Designing a minibinder for 5-hydroxyisourate hydrolase

Our target is 5-hydroxyisourate hydrolase from Oomycota, an enzyme of uric acid breakdown. The site is a patch of strands and their neighbouring loops.

The target sequence: MNRLEVIAQHVMPATAPVTSHVLDTSRGRPAADMRVALERETAPGVWAQIGAGVTNADGRVPGLTTPGQDVVGTCRITFYTQAYFEQTNVAEFFYPSVTIVFRVTEIGGHYHVPLLINPFGYSTYRGS

Our starting minibinder, 70 residues long: GERERRFTYADFERVLERSGFAPEHMRFPFQDVFNEHGGEVSAELFENLLKFFFPDDFDELRAAFEALLQ

Folding the sequences together gives this model.
């Protein structure tokens, strides 16, 4: 086994660089069918979409980013909460959307940016 | 039944401690989730919190939670 094959086997799990997960704490369940978008700042105040997806039954966003994708920089993730609340028949809610800005500094790193959401509050943190 | 029983944040801390987690070293907002529900959560939400915050350890933590139900 040559050095490149050994390095490849030990250095790189195939991990998407940005992932997310959404829990609806008012319903006590993962938030399914919520649209999510990921953008990177390309110039001051100028944002380009670099990922998108929809939460699945487990509240995860398959394919938000792909392994090897360059996401270094200032990113923002937007959760489209109004459409989610409307489709789950929530009469009153405070957030048309939730946008969380975060920094990605490590090439090849993994950044898990989850959301806990209820109609009048949310929390986020850097997960694993 | 277990589906009717409600669980406090102290119960959550106990499950974590029995599985080797130090709850005081965790900076997750899960206390706020309990507060949102008047201090007690359903078994379903309790399990979903364990899965959401500790996905790699969920099987062990679920077993500890189920032992609490006995």
């Amino acid at each position: 086994m040559n050095r490149l094959e050994v390095i490849a086997q030990h250095v790189m799990p195939a991990t998407a660089p940005v992932t997310s997960h959404v829990l609806d704490t008012s319903r006590g369940r993962p938030a399914a069918d919520m649209r999510v978008a990921l953008e990177r700042e390309t110039a001051p105040g100028v944002w380009a979409q670099i990922g998108a997806g929809v939460t699945n039954a487990d509240g995860r966003v398959p394919g938000l980013t792909t392994p090897g994708q360059d996401v270094v920089g200032t990113c923002r993730i937007t959760f489209y909460t109004q459409a989610y609340f409307e489709q789950t028949n929530v009469a009153e809610f405070f957030y048309p959307s939730v946008t969380i800005v975060f920094r990605v500094t490590e090439i090849g790193g993994h950044y898990h940016v989850p959301l806990l959401i209820n109609p009048f509050g949310y929390s986020t943190y850097r997960g694993s | 039944g277990e589906r009717e029983r409600r669980f406090t944040y102290a119960d959550f801390e106990r499950v974590l401690e029995r599985s080797g987690f130090a709850p005081e070293h965790m900076r997750f907002p899960f206390q706020d989730v309990f507060n949102e529900h008047g201090g007690e959560v359903s078994a379903e939400l309790f399990e979903n919190l364990l899965k959401f915050f500790f996905p790699d350890d969920f099987d062990e933590l679920r077993a500890a939670f189920e032992a609490l139900l006995q």

Every structure and outcome here is computed, and none is measured.

At the start, the binder's second helix sets F28 against target Y125, and V33, E36 and H37 around target T25. Its third helix brings E44, L45 and N48 to target G28 and R29, and F52 and F53 to the surface around target L116. We build each design on the best so far, the incumbent.

1. We begin with F to W at position 28, L to A at 45 and F to L at 52: predicted binding worsens greatly. The original residues touch target Y125, target G28 and, for F52, a patch made of target H21, V22, L23, P114, L116 and Y125. The variant has no reliable placement, and we cannot apportion the blame.

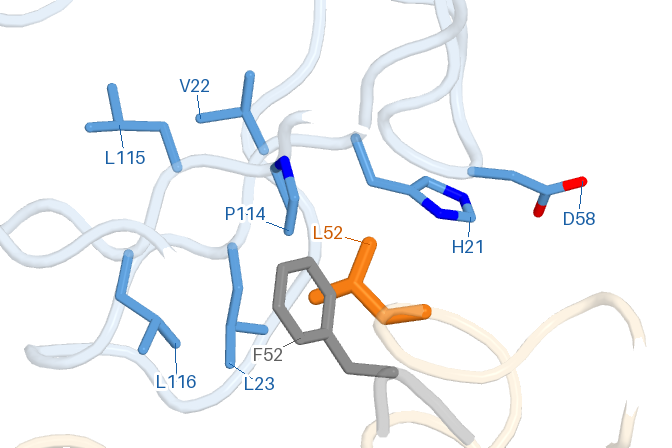
F to L at position 52 near target H21, L23 and L116, with the old side chain gray, the new orange and target residues blue. The close-ups each come from a single predicted structure, whose polar contacts are dashed; the text goes by what most predictions agree on, which may be fewer bonds.

2. Consider F to Y at position 52: it sharply weakens predicted affinity, leaving no trustworthy pose. Tyrosine adds only a hydroxyl, so we infer that this largely nonpolar patch has no room or no hydrogen-bond partner for it.

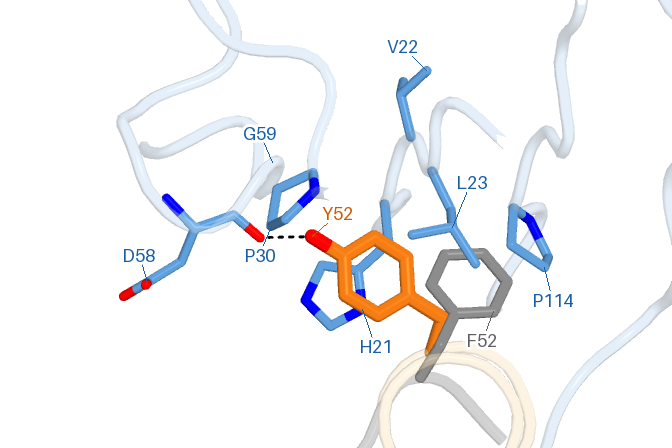
F to Y at position 52, near target H21, V22 and P114.

3. For E to P at position 44, the result is a loss in predicted binding. A salt bridge to target R29 gives way to a graze of target G28. Proline may also disturb the helix, so charge need not be the whole explanation.

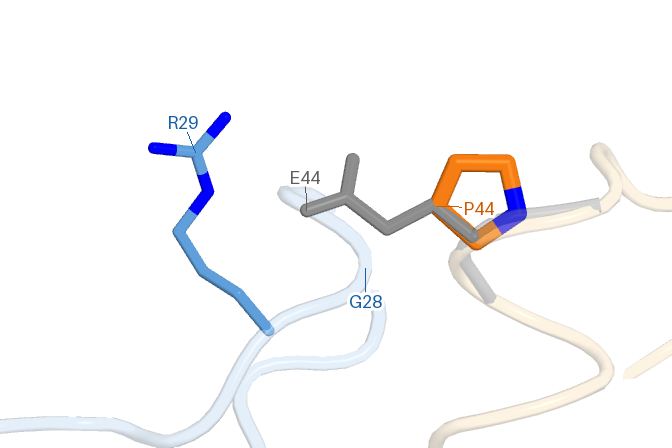
E to P at position 44, beside target G28 and R29.

4. It would seem that P to H at position 29 leaves predicted affinity higher. Proline has no lasting contact, whereas histidine hydrogen-bonds to target S123 and rests on Y125, plausibly filling unused surface. Binder M26 also takes over from F28 against target Y125. This becomes the incumbent.

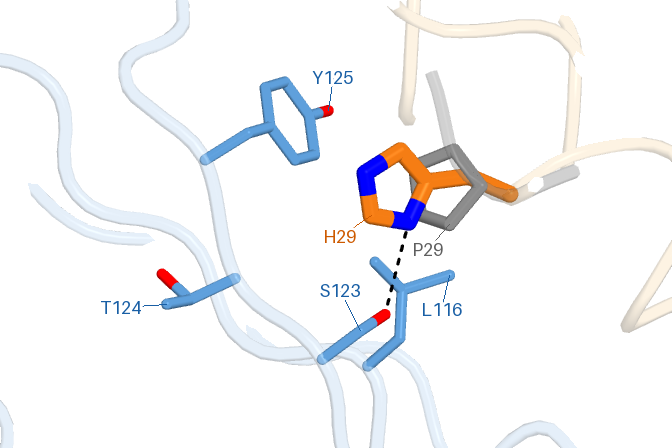
P to H at position 29, near target S123 and Y125.

5. The design with M to I at position 26, E to D at 44 and F to E at 52 is predicted to bind far worse. The incumbent's contacts with target Y125, R29 and the nonpolar patch give way to an uncertain placement. Putting a charge on that patch is a likely cost.

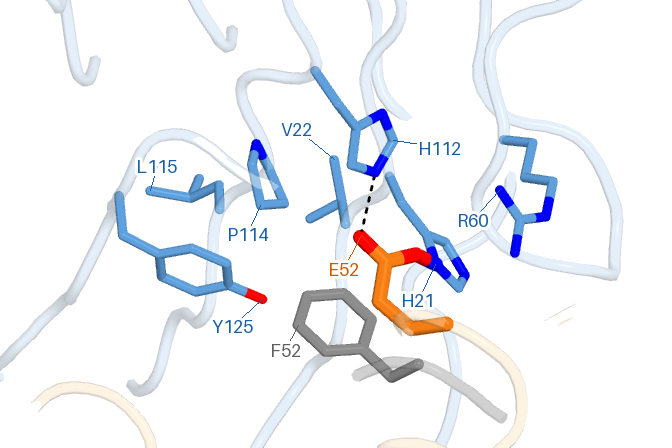
F to E at position 52, near target H21, V22 and P114.

6. Next come L to F at position 49, F to T at 52 and D to R at 56: modelled binding worsens greatly, with no dependable pose. In the incumbent, L49 only brushes target L23, and D56 target S128, so suspicion falls mainly on losing the well-packed F52 ring.

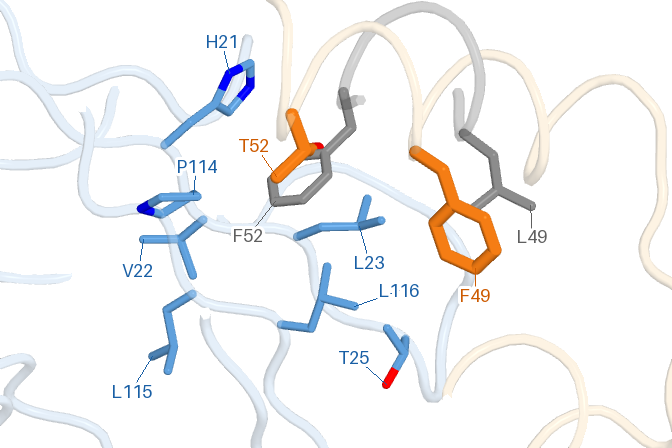
F to T at position 52 and L to F at 49, near target L23 and L116.

7. Take E to M at position 36, L to Y at 49 and F to Q at 52: predicted affinity weakens severely, and the binder finds no convincing position. Methionine cannot reproduce E36's hydrogen bonds to target T25 and the S26 backbone, and polar glutamine probably suits the nonpolar patch poorly.

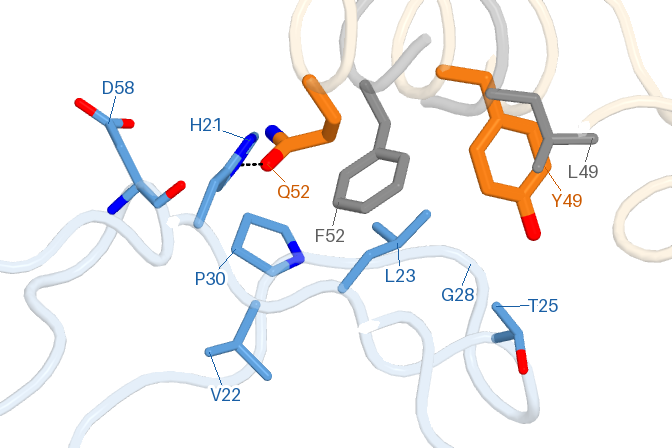
F to Q at position 52 and L to Y at 49, near target H21, L23 and T25.

8. We examine L to F at position 45, and the result is predicted parity with the incumbent, which stays. The larger ring keeps target G28 and reaches T25, while binder H37 gains target S26. Losses may offset this: V33 leaves target T25, E36 releases the target S26 backbone, and E44 loses its bridge to target R29.

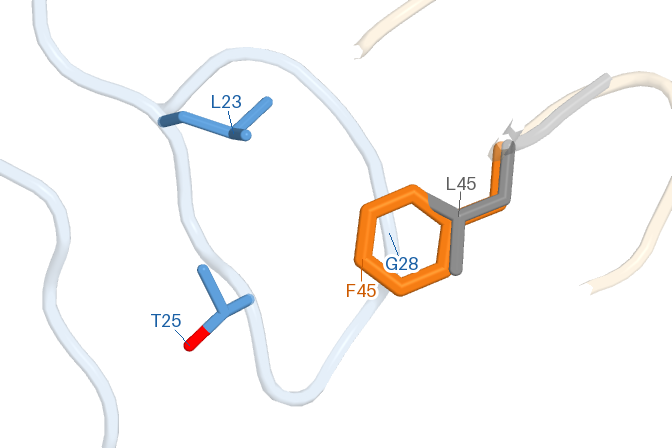
L to F at position 45, near target L23, T25 and G28.

9. It appears that V to I at position 33, L to F at 49 and F to Q at 52 leave predicted affinity much lower. The old residues meet target T25, L23 and the nonpolar patch; the new contacts cannot be read reliably. Losing F52 is again the likeliest cause.

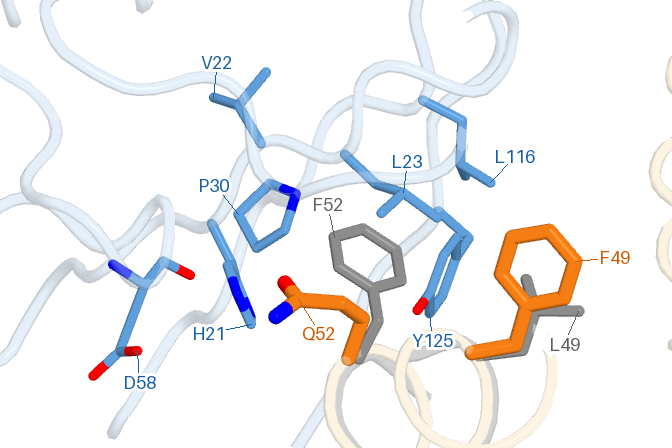
F to Q at position 52 and L to F at 49, laid onto the earlier design's pose, near target L23 and L116.

10. The design with E to S at position 36, H to S at 37 and F to V at 53 is expected to bind worse. The serines lose the hydrogen bonds to target T25, probably for lack of reach. Valine merely skims target Y125, where phenylalanine covers both it and L116. Binder F52 also loses target Y125, and K51 its salt bridge to target D58.

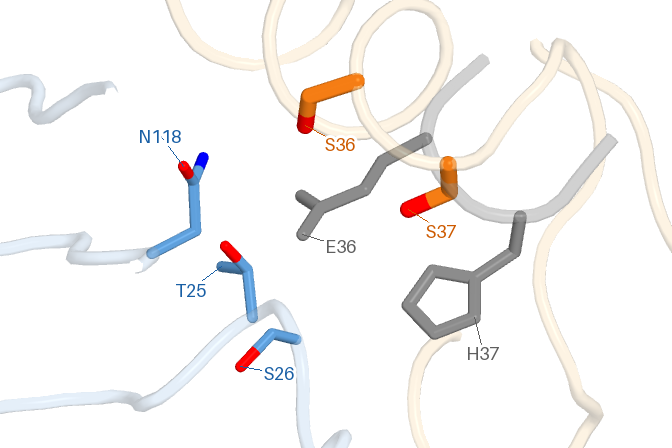
E to S at position 36 and H to S at 37, near target T25, S26 and N118.

11. Now we have E to R at position 44, L to A at 45 and F to M at 52: computed binding worsens greatly, and no pose is credible. Arginine may repel target R29, alanine offers target G28 less surface, and methionine, though nonpolar, lacks the flat ring.

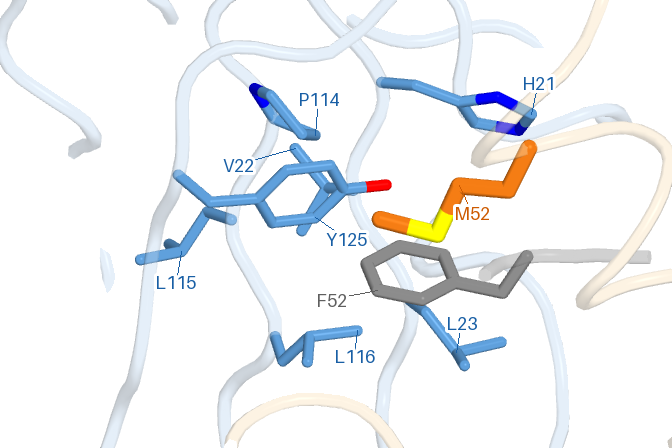
F to M at position 52, near target L23, P114 and L116.

12. Consider E to Y at position 44, L to W at 49 and D to E at 56: predicted affinity drops steeply. The binder cannot be placed with confidence, even with F52 intact. Tyrosine cannot form the salt bridge to target R29, and tryptophan may be too bulky beside target L23.

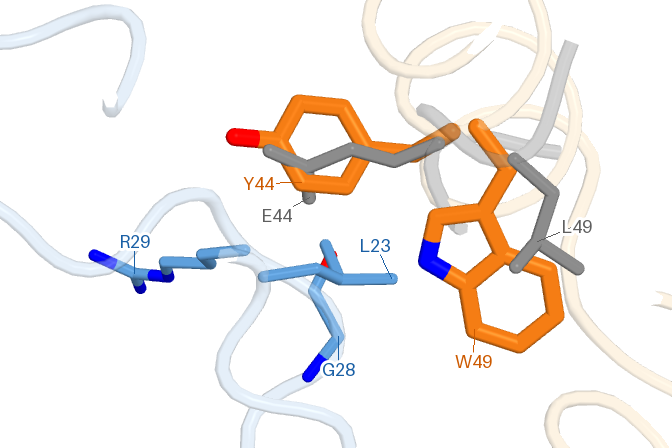
L to W at position 49 and E to Y at 44, near target L23, G28 and R29.

13. For M to L at position 26, H to N at 37 and L to F at 45, the result is a predicted gain, and all three carry forward. L26 keeps target Y125, N37 keeps the hydrogen bond to the target T25 backbone, and F45 adds packing on T25. Binder H29 gains target L116, while V33 and E36 lose some contact. Since F45 alone gives parity, the other changes probably matter, though the contacts do not show how.

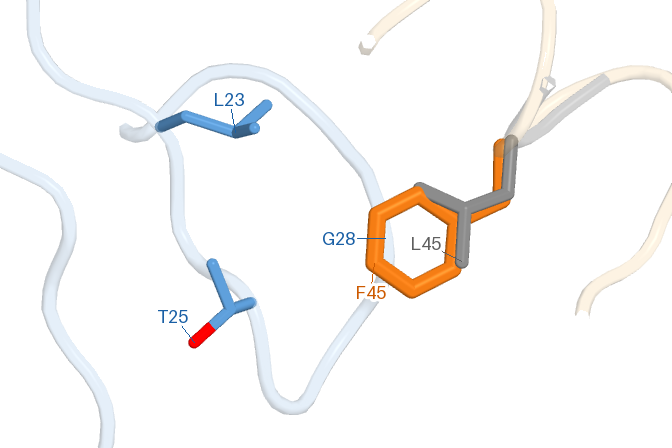
L to F at position 45, beside target L23, T25 and G28.

14. It would seem that E to Q at position 36, F to H at 45 and P to D at 55 leave modelled affinity lower. Q36 preserves the hydrogen bonds to target T25 and N118, and D55 gains a salt bridge to target R60. But H45 loses target T25, and binder H29 loses target L116, so lost packing may outweigh the new charge pair.

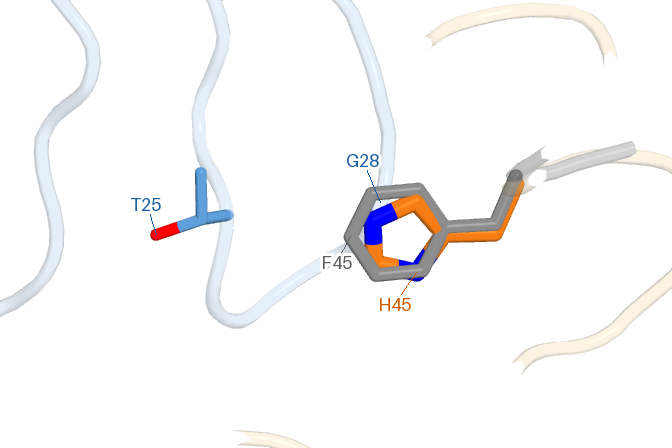
F to H at position 45, near target T25 and G28, with the old binder laid onto the new pose.

15. The design with S to A at position 19, H to I at 29 and P to D at 55 is predicted to bind better, and becomes the incumbent. I29 gives up the hydrogen bond to target S123 but lies against L116, S123 and Y125, suggesting that nonpolar bulk serves here. D55 packs and pairs charges with target R60, which proline only grazes. Binder V33 regains target T25, and A19 makes no steady contact. We cannot credit any single change.

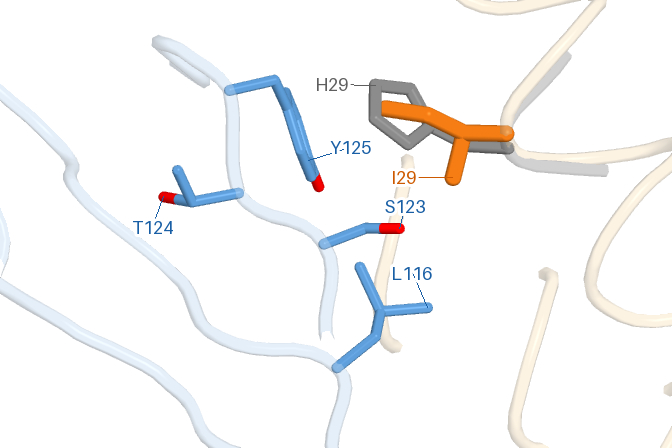
H to I at position 29, near target L116, S123 and Y125.

16. We turn to F to Q at position 45, N to S at 48 and F to V at 52: predicted binding worsens greatly, leaving the pose unresolved. Two packed rings are gone, and serine may be too short to make N48's hydrogen bond to the target G28 backbone.

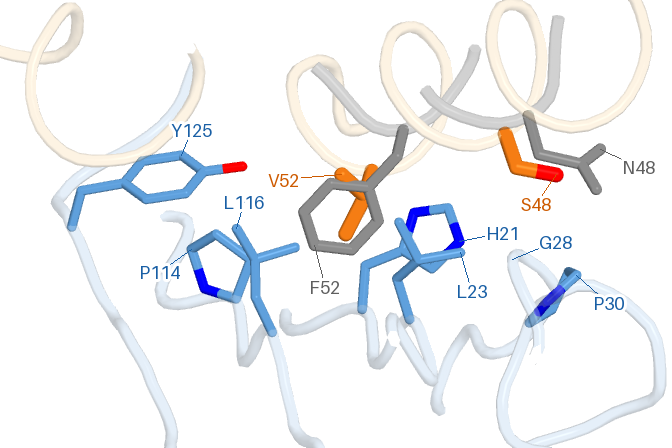
F to V at position 52 and N to S at 48, near target L23, G28 and L116.

17. Take F to L at position 21, H to F at 25 and L to M at 49: predicted affinity stays about as it is, and we keep the incumbent. Position 21 still has no steady contact, F25 newly brushes target Y125 and R126, and M49 skims target L23 as leucine does. Such marginal contacts probably count for little.

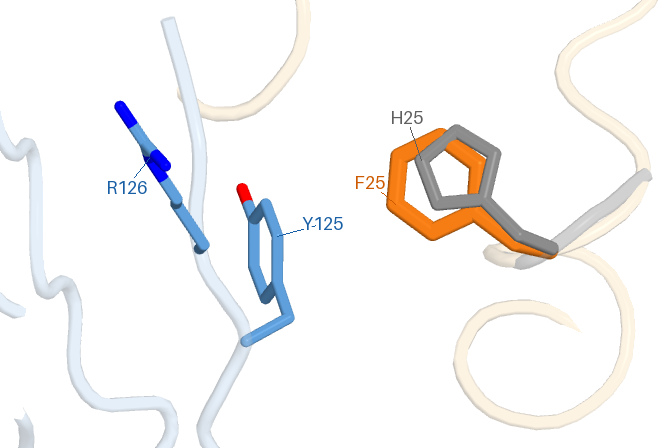
H to F at position 25, near target Y125 and R126.

Our best is design 15, predicted to bind far better than the start, with a confidently modelled interface: GERERRFTYADFERVLERAGFAPEHLRFIFQDVFNENGGEVSAEFFENLLKFFFDDDFDELRAAFEALLQ

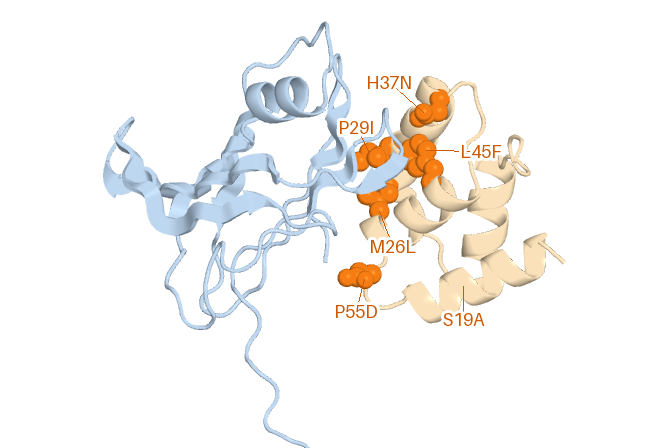
The final complex, with the target pale blue, the binder pale orange and side chains that differ from the start as orange spheres.

So what does this target want? The predictions favor phenylalanine at binder position 52, on the patch around target L23 and L116. Every design replacing it fares far worse, although only tyrosine is tested alone. Around it they favor nonpolar side chains: F53 and I29 on target L116 and Y125, L26 on target Y125, and V33 and F45 on target T25.

The favored polar contacts run from E36 to target T25 and N118, from N37 and N48 to the target backbone, and from D55 to target R60, though the evidence for each comes from combined changes. The predictions argue against replacing F52 or putting proline at 44 and, more tentatively, against aromatic bulk at 49 or shortening positions 36, 37 and 53 together.